# Mutations in a nanobody against a cod CARD domain-containing protein

The target was a CARD domain-containing protein from Gadus morhua.

Target sequence: LADLELRRVRCEFVKTVKISVIRGLLDDLLEQKVFSTEDKDSVMENERSRKDRARCLIDMVIGKGEKASRIMIASMKKKYYDLCSTLGLISSPAGVGELLP

Starting nanobody, numbered sequentially like the target: QVQLQESGGGLVQAGGSLRLSCAASGRTSRLYYMGWFRQAPGKEREFVATIDLRDGSTYYTDSVKGRFTISRDNAKNTVYLQMNSLKPDDTAVYYCAAADFRDDDPSDELQYDYWGQGTQVTVSS

Structure prediction before any mutation:
Amino acid sequence: LADLELRRVRCEFVKTVKISVIRGLLDDLLEQKVFSTEDKDSVMENERSRKDRARCLIDMVIGKGEKASRIMIASMKKKYYDLCSTLGLISSPAGVGELLP
Amino acid sequence: QVQLQESGGGLVQAGGSLRLSCAASGRTSRLYYMGWFRQAPGKEREFVATIDLRDGSTYYTDSVKGRFTISRDNAKNTVYLQMNSLKPDDTAVYYCAAADFRDDDPSDELQYDYWGQGTQVTVSS
């Protein structure tokens, strides 16, 4: 389940996510209607550290449920391959069975 | 959208001085920090100094306090790193970096989105 996947990678996400990726994910989540403008503004409050912003983002998505979590993971896989590789999220996309060695 | 260009690196004897410059171009009005990181061969890149471009507050790693001074020229979108009393341990590639966002930890490398190509500083004994 996607929300369980996000829980699994939460610690490493917080540790390694660049601020530019946080901004891009917020824009994607807003466009996909997962976040409201208020949600995005809360993550980007001036008195947060990068790590606190990462915690706020991922915890908010997890709290919104499975569909929201799938959308976040899909956005990361589409746009932020290096992050997904670091998190261990890219090992088995749909259709991988046809690429047997 | 922001390009950073370093200059001023080179070879200097221990105890000597160098001044590094970093000029920013492009969409610079949103920058919050500009500063310096360095990477010696075989080591992780480390924070050196940064300046808050809005209020002028400066931040330094402990090993350079009292020897290095960061300053700015906002009219030219340029920051300077005056490096005095240089030691062989200061030998590294020095990278200029800039960030769009305020952070509680201005030394956090992952908040810096924009990076120069680096300039070599070599301090001979």

All structures and binding outcomes here were predicted from modeled complexes, not measured.

## Trial 1: D104Y/D113L

Adding D104Y/D113L to the starting binder was predicted to weaken binding. In the CDR3 loop, D104 had grazed target S49, and D113 had formed a salt bridge with target R23. The variant could not be placed reliably on the target. Losing the bridge may have mattered, but the two mutations could not be judged separately.

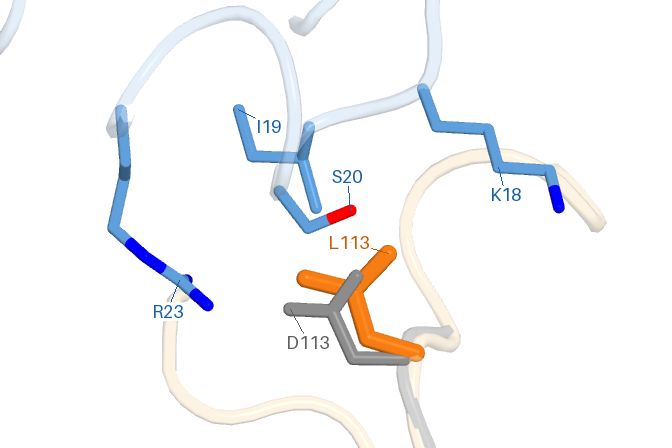
D113L laid onto the earlier pose near target K18, I19, S20 and R23, with the old side chain gray, the new one orange and the target blue. Throughout, dashed lines are the polar contacts of just the one model drawn; the text counts only contacts that most of the models share.

## Trial 2: D100A

D100A likely left binding about as tight as in the reference, still the starting design. CDR3 residue D100 had also formed a salt bridge with target R23, whereas alanine made no lasting contact. This bridge appeared dispensable, perhaps because D113 remained to pair with the arginine.

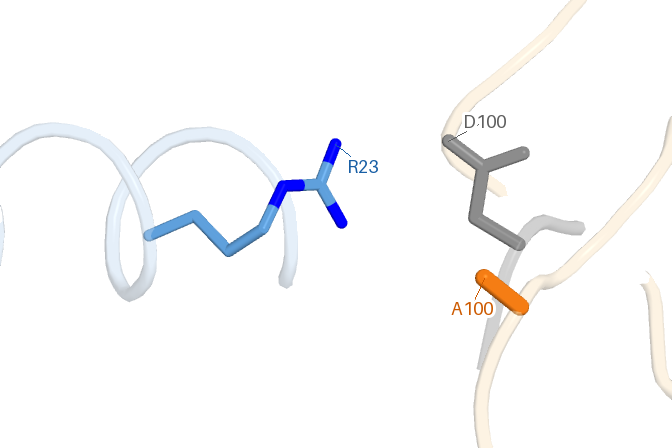
D100A beside target R23.

## Trial 3: D103E

The modeled interaction of the D103E variant lost strength against the reference. D103, in CDR3, had rested against target S49 and hydrogen-bonded to the backbone of R50. Glutamate gave no dependable binding arrangement. It kept the charge but added a methylene group, which may have pushed the carboxylate beyond its backbone partner.

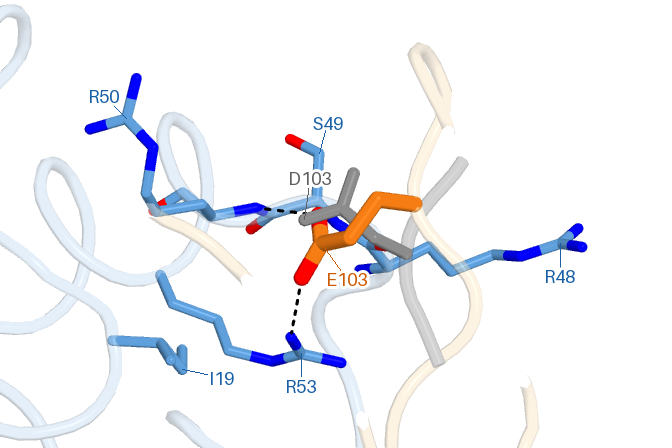
D103E with target R48, S49, R50 and R53.

## Trial 4: D55G

For D55G, the prediction was a large improvement, and the variant became the reference. Neither residue at this CDR2 position made sustained contact with the target. The changes appeared in CDR3: D104 now lay against target R48 and shared a backbone hydrogen bond with it, while binder R102 approached the same arginine despite their matching charges. Glycine's flexibility, or the removal of a charge, may have let the loops settle differently.

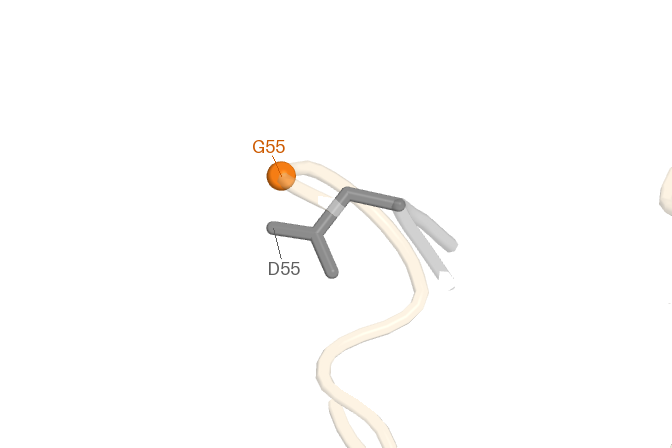
D55G, with no target residue close enough to be drawn.

## Trial 5: R30L/L110V

Compared with the reference, the binder carrying R30L/L110V showed a large loss of predicted affinity. R30, in CDR1, had been near the similarly charged target R23. L110, in CDR3, had nestled against target T16, K18 and R50, its backbone hydrogen-bonded to that of I19. The variant's placement was uncertain. Valine may have been too short for this site, although R30L could also have contributed.

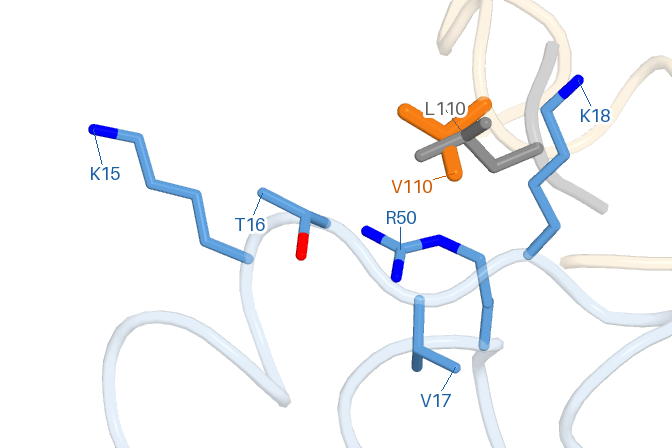
L110V among target T16, K18 and R50.

## Trial 6: D52N

Introducing D52N was expected to make binding much weaker. Neither aspartate nor asparagine at this CDR2 position engaged the target consistently, yet the contacts of binder R102 and D104 with target R48, gained with D55G, disappeared. Since the two side chains are nearly the same shape, the carboxylate may have helped organize the binder's own loops.

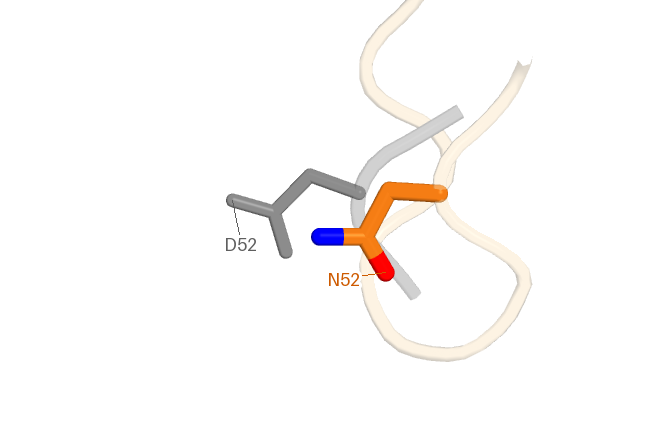
D52N, with no target residue near enough to be shown.

## Trial 7: D113R

D113R likely made the nanobody a looser binder. In the reference, D113 touched target S20, hydrogen-bonded to its backbone and formed a salt bridge with R23. Arginine gave up these interactions and put a positive charge beside R23, a plausible source of repulsion. Elsewhere, binder R102 settled against target R48, while D108 lost its close fit with target R50.

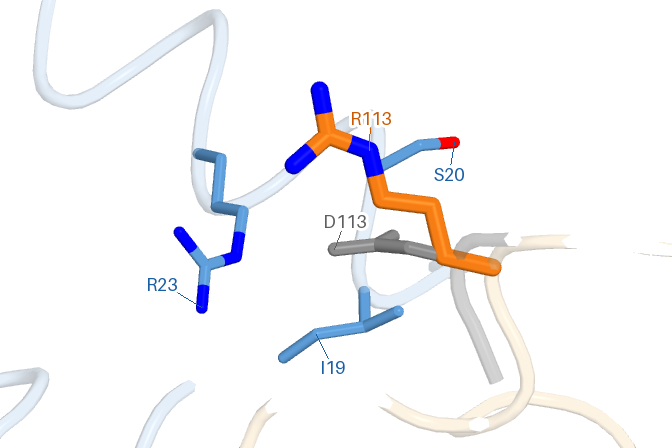
D113R near target I19, S20 and R23.

## Trial 8: R102Y/Y112G

The interaction made by R102Y/Y112G lost much of its predicted strength. In CDR3, R102 had sat near target R48 and hydrogen-bonded through its backbone to R53, while Y112 had only brushed target I19. No trustworthy complex emerged. Any relief of charge repulsion was apparently outweighed, perhaps because glycine loosened the loop, but neither mutation was isolated.

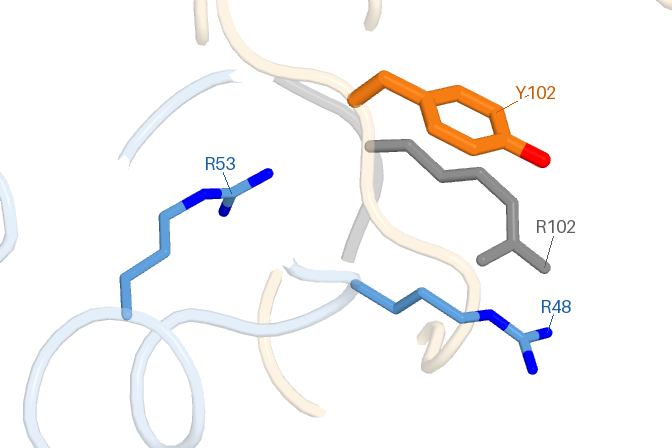
R102Y laid onto the earlier pose beside target R48 and R53.

## Trial 9: D113F

D113F registered as a predicted regression from the reference. Phenylalanine lay against target I19, S20 and R23, and binder R102 again leaned on target R48, but the salt bridge and the hydrogen bond to S20 were gone. Together with D113R, this suggested that the site favored a small, negatively charged acceptor over added bulk.

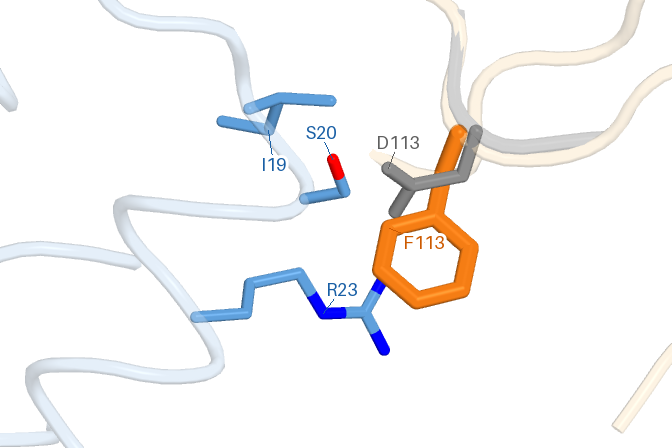
D113F against target I19, S20 and R23.

## Trial 10: L110I

Relative to the reference, the L110I binder showed a steep fall in computed affinity. Leucine's fit among target T16, K18 and R50 gave way to a complex that could not be modeled with confidence. Isoleucine is the same size but branches next to the backbone, which may have disturbed both that fit and the backbone hydrogen bond to target I19.

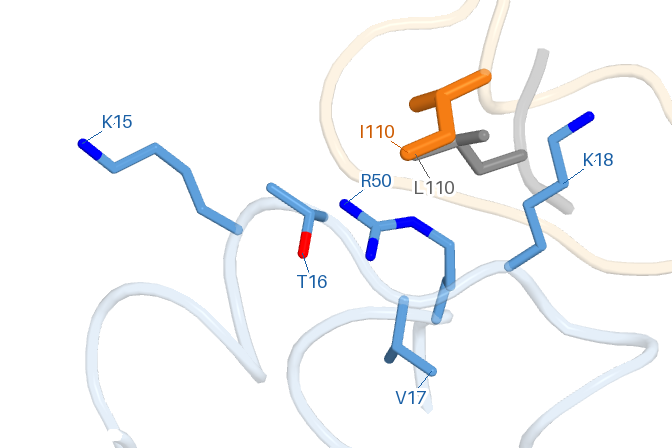
L110I among target T16, K18 and R50.

## Trial 11: D108E

Adding D108E was predicted to weaken binding greatly. Both aspartate and glutamate at this CDR3 position lay against target R50 and formed a salt bridge with it, so the contacts did not explain the loss.

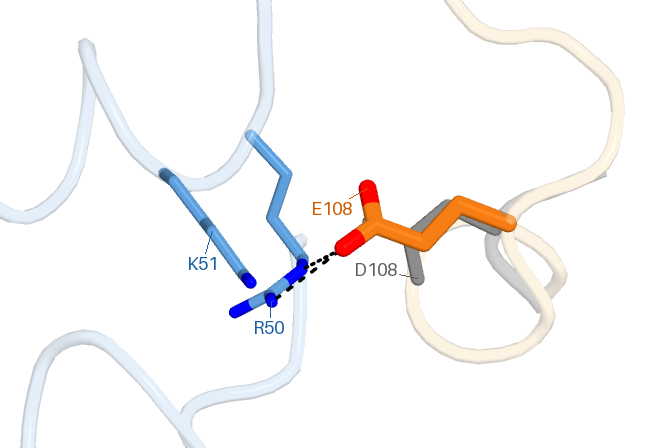
D108E beside target R50 and K51.

## Trial 12: L110M

L110M likely produced a much looser binder. Methionine yielded no reliable arrangement to replace leucine's contacts with target T16, K18, I19 and R50. It is hydrophobic and unbranched, so branching near the backbone could not account for every loss here. The site more probably depended on leucine's particular shape.

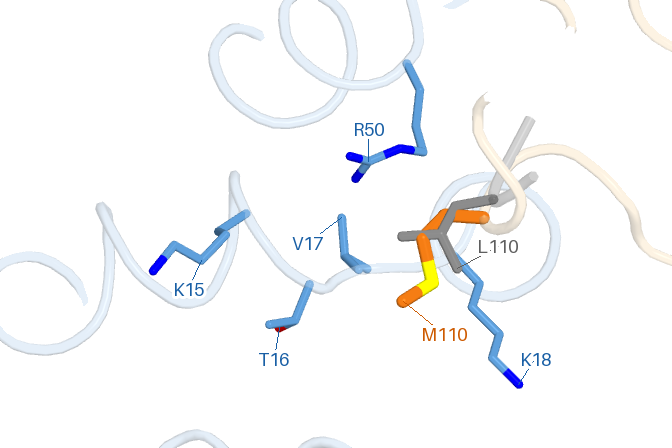
L110M among target T16, K18 and R50.

## Trial 13: D104P

The D104P variant's modeled interaction was far weaker than that of the reference. D104 had met target R48 through close contact, a salt bridge and a backbone hydrogen bond. Proline touched R48 and S49 but kept neither polar interaction, and binder R102 was no longer near R48. Proline lacks both a charge and a backbone NH, and it restricts loop geometry; any of these could have contributed.

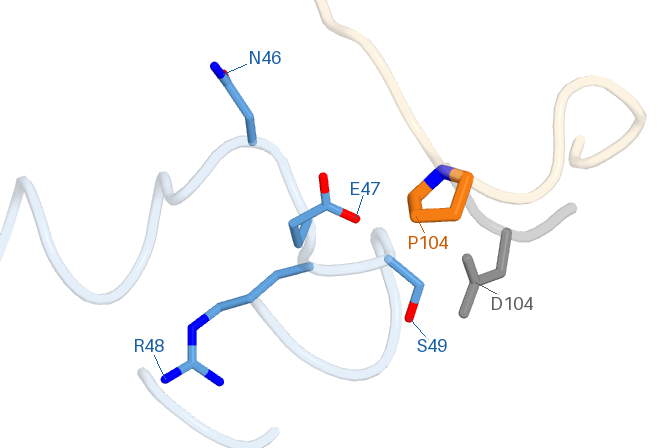
D104P near target N46, E47, R48 and S49.

## Trial 14: F101I

For F101I, the computed result was an improvement, and this variant became the reference. In the previous reference, the CDR3 phenylalanine had rested on target R23 and M44, whereas isoleucine rested on R53. The smaller hydrophobic side chain may have fitted more comfortably there, since arginine offers a nonpolar stem as well as a charged tip.

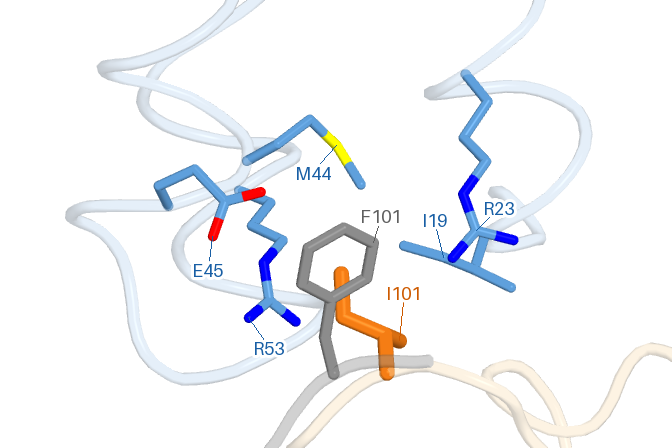
F101I with target I19, R23, M44 and R53.

## Trial 15: D103T/L110I

Against the reference, the binder carrying D103T/L110I showed a large predicted loss of affinity. Its position on the target was unresolved, leaving no evidence that it kept D103's contacts with target S49 and R50 or L110's with T16, K18, I19 and R50. L110I alone had already caused a large predicted loss, so little could be inferred about threonine.

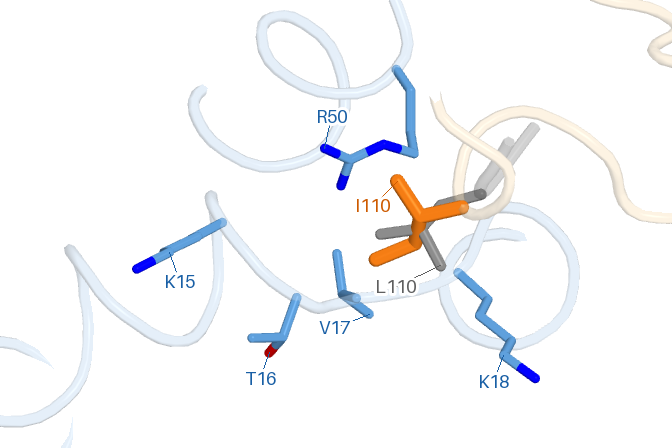
The L110I mutation of this pair, near target T16, K18 and R50.

## Trial 16: R30S/Q111I

Adding R30S/Q111I was expected to tighten binding, and the pair was carried into a new reference. Neither R30 nor S30 held a persistent target contact at this stage. In CDR3, Q111 had only skimmed target I19 and R50, while isoleucine fitted against R50. Binder I101 also gained contact with target I19. Better nonpolar packing was a plausible explanation, though this trial could not apportion the gain between the mutations.

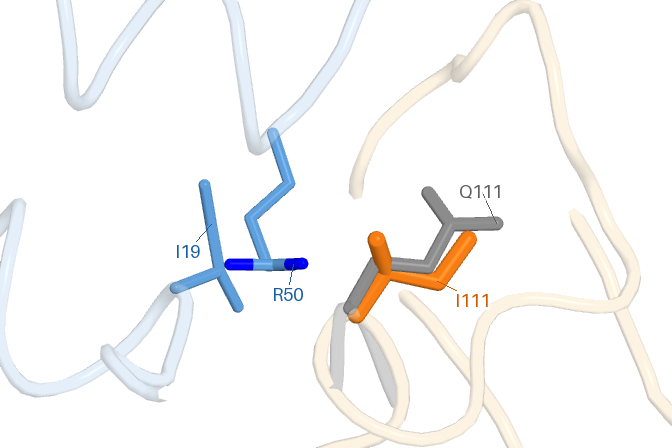
Q111I beside target I19 and R50.

## Trial 17: D103A

D103A likely made binding far looser. Alanine only grazed target R48, losing aspartate's contact with S49 and its hydrogen bond to the R50 backbone. Given the earlier result for the longer glutamate, the position seemed to need both a hydrogen-bond acceptor and the reach of aspartate.

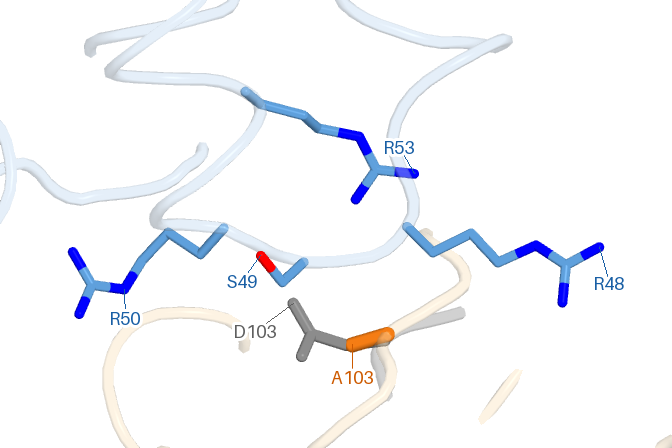
D103A with target R48, S49, R50 and R53.

## Trial 18: I111A

The interaction made by the I111A variant lost predicted strength. Where isoleucine had fitted against target R50, alanine made only slight contact with I19 and R50, and binder I101 lost its contact with target I19. With S30 unchanged, this supported a contribution from I111 itself, possibly including support for I101.

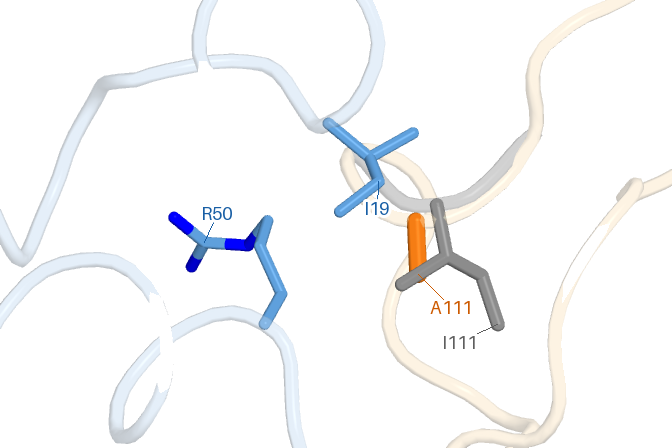
I111A beside target I19 and R50.

## Trial 19: D100E

D100E was predicted to bring essentially no change, and the reference was kept. Aspartate's salt bridge with target R23 dwindled to a glancing contact with glutamate. As with D100A, losing this bridge appeared to cost little.

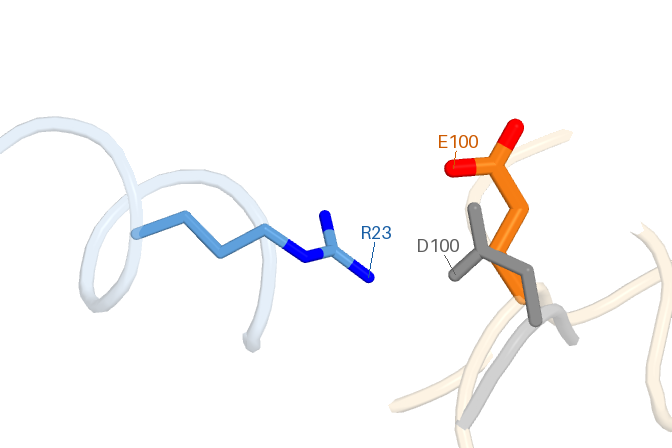
D100E beside target R23.

## The final design

The best design overall carried R30S/D55G/F101I/Q111I. It was predicted to bind far better than the starting nanobody, and its interface was modeled with confidence.

Final sequence: QVQLQESGGGLVQAGGSLRLSCAASGRTSSLYYMGWFRQAPGKEREFVATIDLRGGSTYYTDSVKGRFTISRDNAKNTVYLQMNSLKPDDTAVYYCAAADIRDDDPSDELIYDYWGQGTQVTVSS

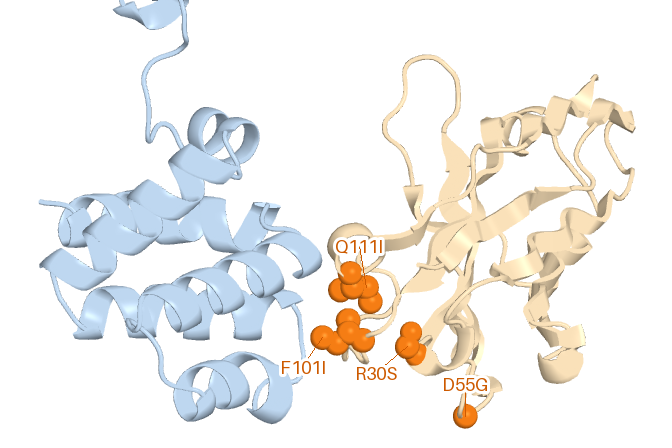
The whole final complex, with the target pale blue, the binder pale orange and the side chains that differ from the start as orange spheres.

## What the target wants from a binder

The predictions favored a CDR3 that met this arginine-rich surface with short acidic side chains. Binder D103 engaged target S49 and the R50 backbone, D108 paired with R50, and D113 paired with R23 beside S20. D104 lay against R48 and bonded to it through the backbone. Charge alone seemed insufficient, since glutamate was disfavored at both 103 and 108. Position 100, by contrast, tolerated alanine and glutamate.

The models also favored aliphatic side chains of particular shapes. Binder position 110 called for leucine, set against target T16, K18 and R50 with a backbone hydrogen bond to I19. Isoleucine suited position 101, against target I19 and R53, and position 111, against R50. Away from the interface, glycine at 55 and aspartate at 52 were preferred, probably for their effect on the loops. S30 was retained but never tested alone.

On these predictions, the changes to avoid were replacing L110, even with a similar hydrophobic residue, lengthening D103 or D108, trimming D103 or I111 to alanine, neutralizing D52, and putting proline at 104 or a bulky or positive side chain at 113.